# Editing a nanobody against an ArpU family regulator

The target is an ArpU family phage packaging/lysis transcriptional regulator.

Target sequence: MGALFNFTSVDDKATAANVRTFFREDLSHLERLSGQSLRNALASPRLSENGNNGNHAFNGVENAAINSIDAKNELSIVAEVLNQCSESTRKLITDRYISDLTVWQAANAIGYGRTRYMELFNAACNEFAERYAARGHELRIFQ

Starting nanobody, numbered sequentially like the target: DVQLQASGGGSVQAGGSLRLSCVASQNINFDIMSGWYRQVPGSQRERVALILLGITIYAGSVEGRFTISRDNAKNSIYLQMNNLKPEDSAVYYCRARQGRDYWGQGTQVTVSS

Computed backbone of the complex, before any changes:
Amino acid sequence: MGALFNFTSVDDKATAANVRTFFREDLSHLERLSGQSLRNALASPRLSENGNNGNHAFNGVENAAINSIDAKNELSIVAEVLNQCSESTRKLITDRYISDLTVWQAANAIGYGRTRYMELFNAACNEFAERYAARGHELRIFQ
Amino acid sequence: DVQLQASGGGSVQAGGSLRLSCVASQNINFDIMSGWYRQVPGSQRERVALILLGITIYAGSVEGRFTISRDNAKNSIYLQMNNLKPEDSAVYYCRARQGRDYWGQGTQVTVSS
């Protein structure tokens, strides 16, 4: 009884929706706070451009330099999690949120119709969420 | 199906303090994206204080005076508002996102000069 009421199974569809919102909205916010992009973090995992990123990259609309450092570390965690994912997951997520392909363009890039593409993309989101949870941030939605 | 209930607003004189509370009807992860917004009639809602992946973010106008916090055991987030100014008068809304966006109904804060 207790285990069944503790949401022990993942709602894959809701999890995928939460991951899409994360990449669409939260990633952009994280990038602004950090002064870095996910693209740059993936290309250079130990990115340290001017040694003082928080002061220069921070535009003054958000909080102080310490939040910028925390945001940069979190962005590096996102990049690291993506690098630990399968090649399929990395490609599906990076095509959509780094290369900014539309759903149609991304589906064509892997040679599938929209329905099969969405199945694969939702599975990719769920792999990302599972690995990201191990780094301390729970994007999975439980039934 | 998740409902957020905001409370703790009221009237205070400038320099006073208030503590806002926002309680969720179900377990919700406030760490990913949650926070407080405010709105003056005729204006867009503006961000006041957010938690984004555990990082607290404040609008410049409230930094140093307001503190956002969370208590996951009580399914709640809070906004401690100190040294209140008349320009802080607004309806304050809590927000949390877990799959969907959830918004509280708002609580009025009125600061008299």

All structures and binding effects described here are computed estimates that have not been tested experimentally.

## The charged patch and the loop around target H137

Q: What happens when the binder's CDR3 is edited from R to S at position 95?

A: The mutant is predicted to bind far worse than the starting design. Binder R95 forms a salt bridge with E25 on a target helix. Serine is short and uncharged, so it cannot replace that pairing, which may be why the complex can no longer be modelled reliably.

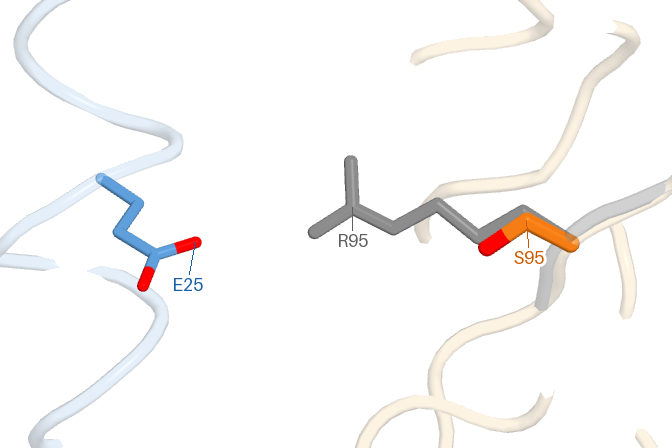
R to S at binder position 95, overlaid on the earlier pose near target E25, with the old side chain gray, the new one orange and target residues blue. In every panel, a dashed line is a polar contact in that particular model; the description keeps to bonds found in a majority of the models.

Q: What follows from I to L at position 32 in CDR1, together with Y to T at position 58 in CDR2?

A: This pair is predicted to bind worse than the starting design. Binder I32 rests against target H137 and L139, while the backbone of binder Y58 hydrogen-bonds to target N63. Leucine keeps the hydrophobic character but branches differently, and threonine might shift the backbone. The mutant's position on the target is uncertain, and either edit could be responsible.

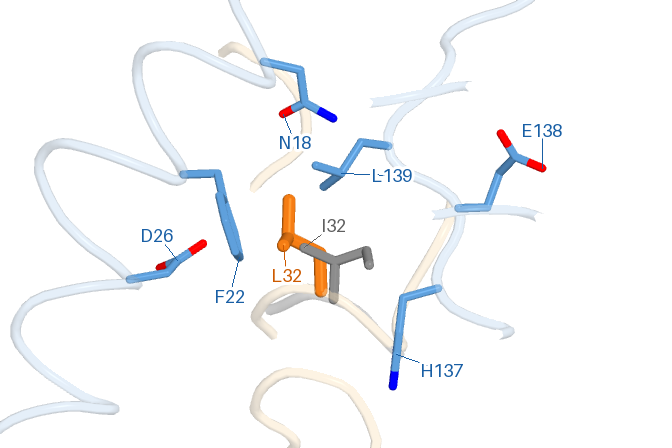
I to L at binder position 32, with target F22, D26, H137 and L139 among the residues drawn.

Q: How does the binder fare with D to Q at position 31 in CDR1 and L to F at position 50 in CDR2?

A: It is predicted to bind much more weakly. Binder D31 hydrogen-bonds to target H137, and binder L50 only grazes target H29. Glutamine changes the reach and charge of the first side chain, and phenylalanine adds bulk to the second. No dependable model of the complex emerges to tell these effects apart.

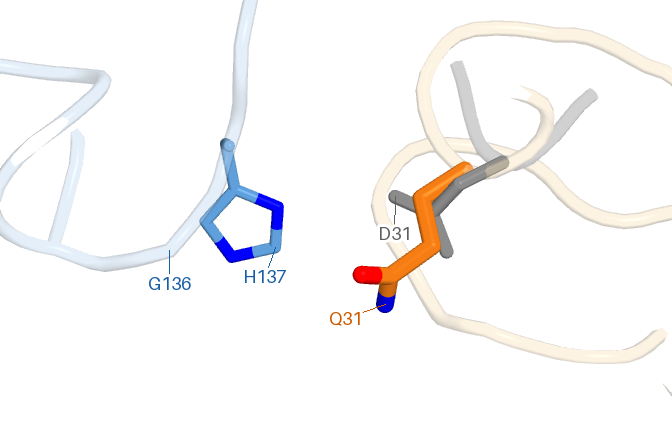
D to Q at binder position 31, beside target G136 and H137.

Q: What is the effect of I to L at position 57 in CDR2?

A: The mutant is predicted to bind far worse, with no trustworthy placement on the target. Binder I57 makes a hydrophobic contact with target L33. Since leucine has the same size and similar chemistry, shape is the likely issue: isoleucine branches next to the backbone, which may suit both this contact and the local fold.

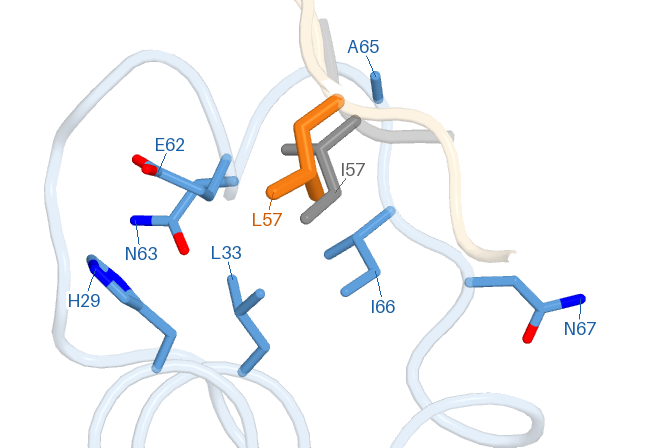
I to L at binder position 57, with target H29, L33, N63 and N67 among its neighbors.

Q: What about Y to N at position 58, combined with R to K at position 97 in CDR3?

A: Together they yield a mutant predicted to bind much more weakly. Binder R97 lies against target T21 and forms salt bridges with target E25 and D26. Lysine keeps the charge but lacks the broad guanidinium group that can span neighboring acids. Asparagine might also disturb the backbone bond from binder position 58 to target N63. The docking is too uncertain to favor either explanation.

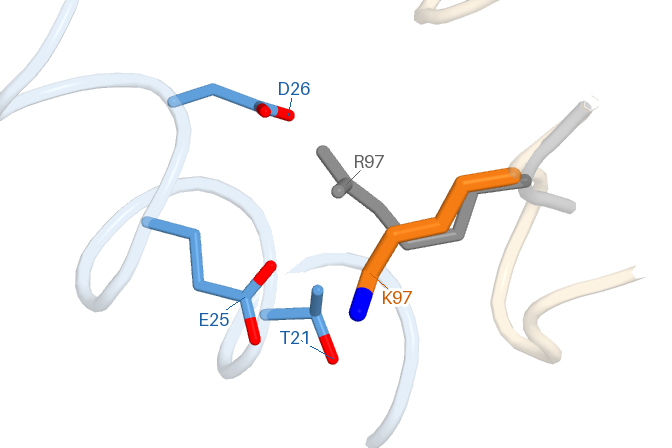
R to K at binder position 97, overlaid on the earlier pose with target T21, E25 and D26.

Q: What does I to K at position 32 do by itself?

A: It is predicted to bind far worse than the starting design, which is still the best design so far. The edit puts a flexible, charged side chain where isoleucine met target H137 and L139. The new contacts cannot be established, but a charge would plausibly be costly against the nonpolar L139.

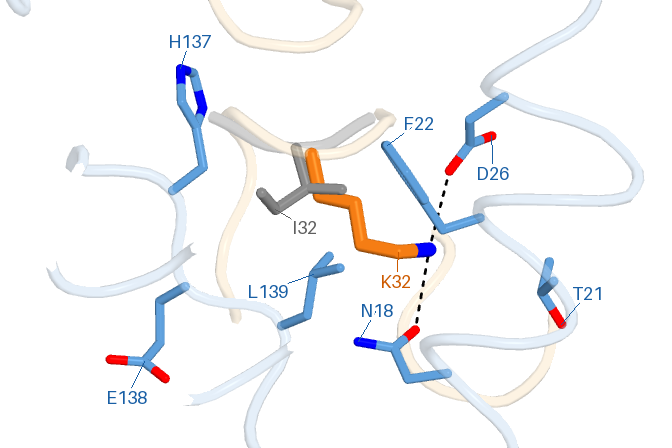
I to K at binder position 32, with target F22, D26, H137 and L139 among the residues shown.

## The helical face and its neighboring loop

Q: How does L to F at position 52 in CDR2 affect the binder?

A: The mutant is predicted to bind better, and it becomes the best design so far. Leucine lay against target D26 and H29. Phenylalanine keeps those contacts and also reaches target L30 and L33, so the gain may come from covering more hydrophobic surface in this setting. A close approach between like charges, binder framework R47 and target R32, also disappears.

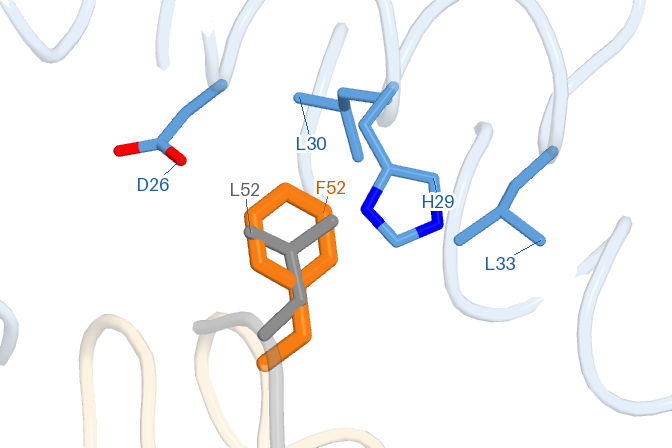
L to F at binder position 52, facing target D26, H29, L30 and L33.

Q: With F52 carried forward, what comes of D to E at position 31 and I to F at position 32?

A: The combination is predicted to bind far worse than the best design so far. Both edits enlarge CDR1 side chains. Glutamate could overshoot the hydrogen bond that binder D31 makes to target H137, and phenylalanine could crowd target H137 and L139. Without a reliable model of the mutant, both remain conjectures.

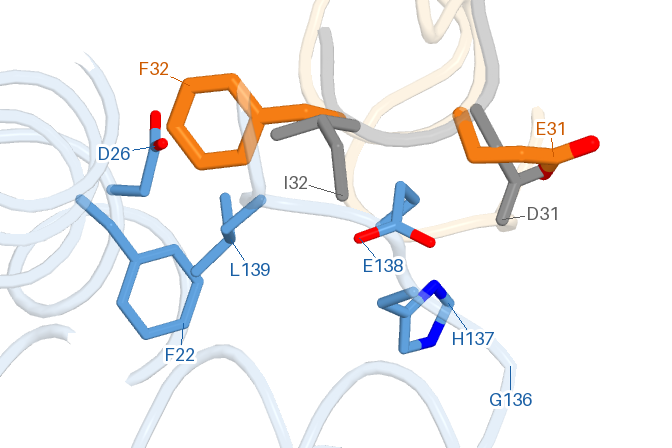
D to E at binder position 31 and I to F at position 32, overlaid on the earlier pose near target H137, E138 and L139.

Q: What is the result of I to G at position 32?

A: This mutant is predicted to bind much more weakly, and its docking is uncertain. Glycine removes the side chain that met target H137 and L139, and it may loosen CDR1. Taken with the other mutants here, this suggests a need for isoleucine's particular size and shape, although only the lysine and glycine edits were tested alone.

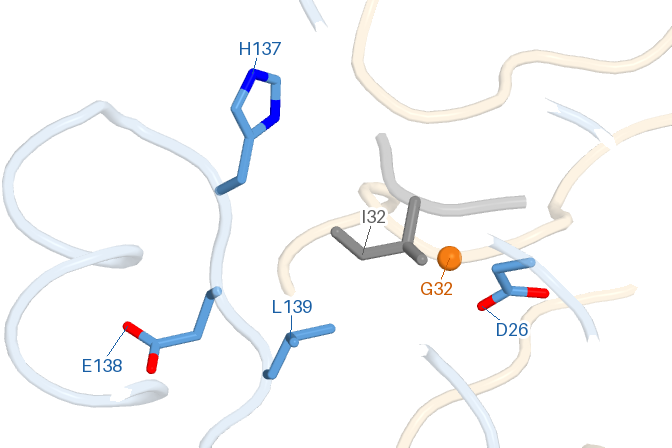
I to G at binder position 32, near target D26, H137, E138 and L139.

Q: What happens with M to S at position 33 in CDR1 and I to R at position 55 in CDR2?

A: The binder is predicted to bind far worse. Its M33 only brushes target D26 and H29, whereas its I55 sits against target N67, D70 and A71. Arginine might seem a match for D70, but a long, charged side chain may fit poorly over the small A71. Serine could also remove support within the binder. The complex is too poorly defined to separate these possibilities.

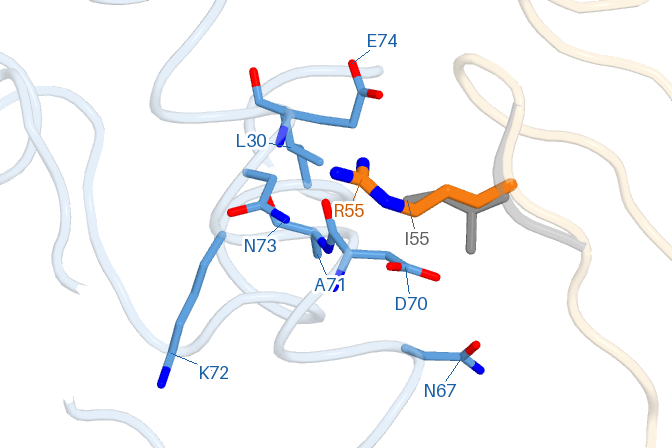
I to R at binder position 55, overlaid on the earlier pose with target N67, D70, A71 and E74 among the residues drawn.

Q: How does the binder respond to L to K at position 53 in CDR2?

A: It is predicted to bind much more weakly, and no convincing arrangement of the complex is found. Binder L53 nestles among target F22, L30, E74 and H137. Although E74 offers an opposite charge, F22 and L30 make this a largely hydrophobic pocket, where burying lysine's charge probably costs more than a salt bridge could repay.

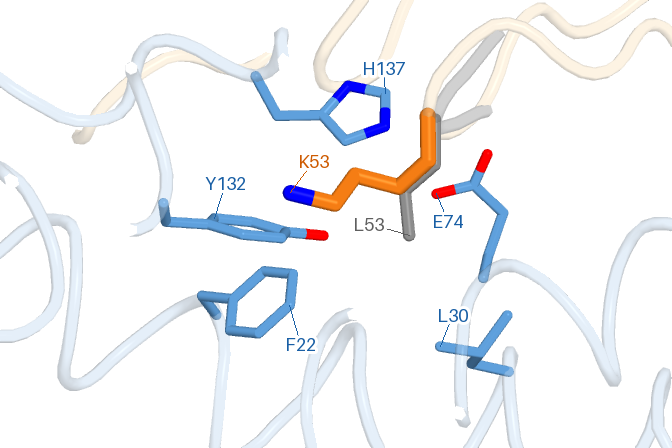
L to K at binder position 53, overlaid on the earlier pose among target F22, L30, E74, Y132 and H137.

## The contacts near target N18, H29 and A71

Q: What do G to V at position 99 and D to F at position 101, both in CDR3, do together?

A: The mutant is predicted to bind more tightly and takes over as the best design so far. Binder V99 keeps glycine's backbone hydrogen bond to target N18 and adds side-chain contact with it. Position 101 has no persistent target contact before or after the edit. Elsewhere, binder L53 gains a backbone hydrogen bond to target H137, while binder D31 loses its bond to H137 and binder R97 loses its salt bridge to target E25. Valine's added contact is a plausible contributor, but neither edit was tested alone.

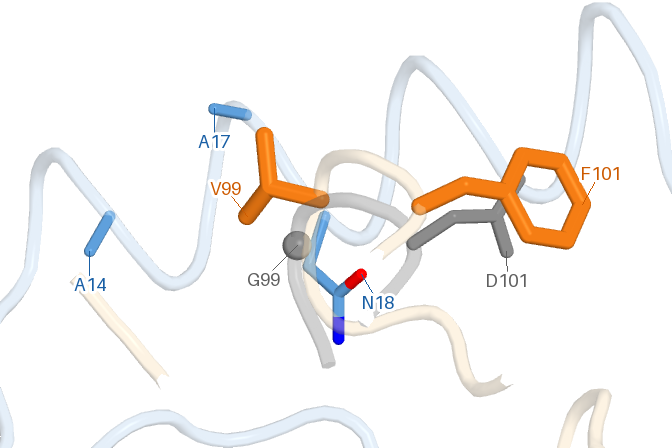
G to V at binder position 99 and D to F at position 101, with target A14, A17 and N18.

Q: With V99 and F101 retained, what follows from I to G at position 55?

A: The mutant is predicted to bind far worse than the best design so far. Binder I55 covers target D70 and A71, and glycine has no side chain to do so. The mutant cannot be placed with any assurance, but this single edit suggests that nonpolar bulk matters here.

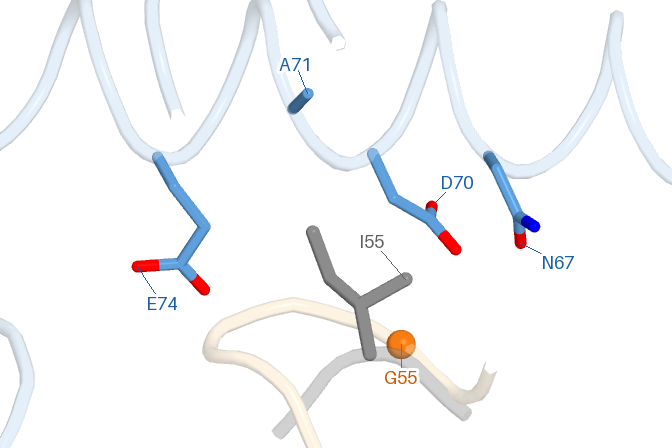
I to G at binder position 55, overlaid on the earlier pose beside target N67, D70, A71 and E74.

Q: What is the effect of F to L at position 52, which restores the starting residue?

A: This mutant is predicted to bind better and is now the best design so far. Leucine touches target D26, H29 and L30, giving up phenylalanine's contact with L33. Binder M33 settles against target D26 and H29, and binder V99 gains a backbone hydrogen bond to target T21, while binder L53 loses its backbone bond to target H137.

Phenylalanine was favored before the CDR3 edits and leucine after them, so the preference seems to depend on the rest of the binder. The contacts do not fully explain the reversal.

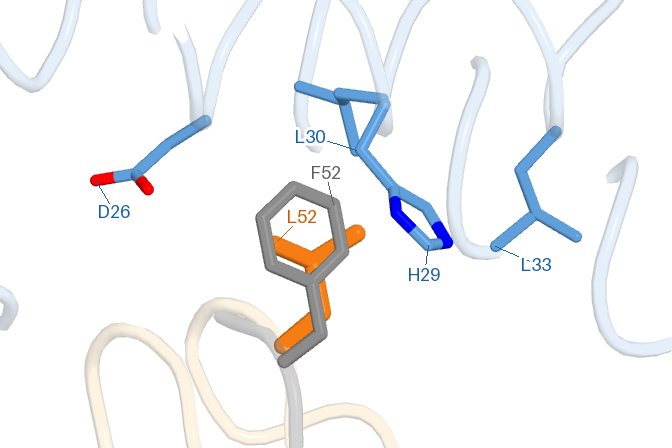
F to L at binder position 52, facing target D26, H29, L30 and L33.

Q: Keeping L52, what results from I to L at position 55 and Q to W at position 98 in CDR3?

A: The pair is predicted to bind more tightly, and both edits are kept. Binder L55 preserves the contacts with target D70 and A71 and reaches target E74, which binder L53 no longer touches. Binder Q98 only skimmed target N18 and I141, whereas tryptophan lies against N18, L139 and I141. Its broad ring plausibly suits those hydrophobic loop residues. Binder R97 also gains close contact with target D26, and the backbone bond from binder V99 to target N18 shows up again. The benefit cannot be assigned to either edit alone.

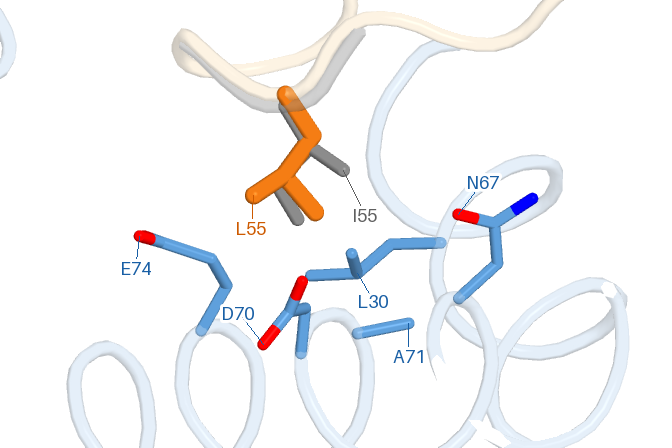
I to L at binder position 55, near target L30, N67, D70, A71 and E74.

## The whole interface

That last mutant is the best overall. It is predicted to bind far better than the starting design, with a confidently modelled interface. It differs from the start by I to L at position 55, Q to W at position 98, G to V at position 99 and D to F at position 101.

Final sequence: DVQLQASGGGSVQAGGSLRLSCVASQNINFDIMSGWYRQVPGSQRERVALILLGLTIYAGSVEGRFTISRDNAKNSIYLQMNNLKPEDSAVYYCRARWVRFYWGQGTQVTVSS

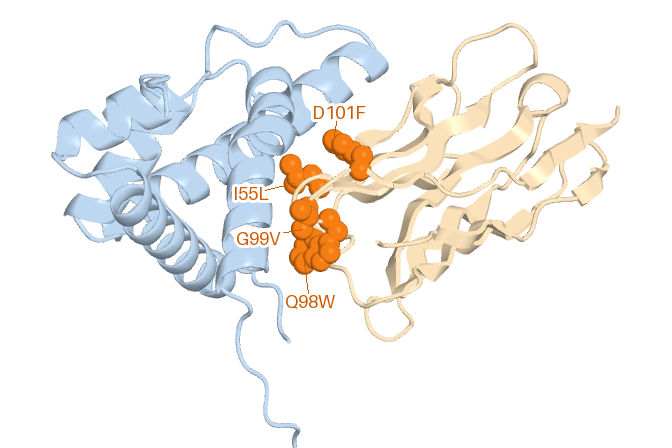
The final complex, with the target pale blue, the binder pale orange and the side chains that differ from the start as orange spheres.

The predictions favor a binder with closely fitted hydrophobic side chains across CDR1 and CDR2. That means I32 against target L139, L53 among target F22, L30 and H137, I57 on target L33, and an aliphatic residue at position 55 over target D70 and A71. Binder M33 and L52 cover the area around target H29, with the preferred size at position 52 depending on the surrounding sequence.

In CDR3, the predictions favor keeping arginine at positions 95 and 97. R95 pairs with target E25 in the starting model, and R97 pairs with target D26 in the final one. Larger nonpolar residues, introduced in pairs, complete the loop: W98 reaches target L139 and I141, V99 bonds through its backbone to target N18 and T21, and F101 meets target E25 in the final model.

The edits to avoid, on these predictions, are lysine at binder positions 32 or 53, glycine at 32 or 55, and serine at 95. Even a swap between isoleucine and leucine needs checking, as position 57 shows.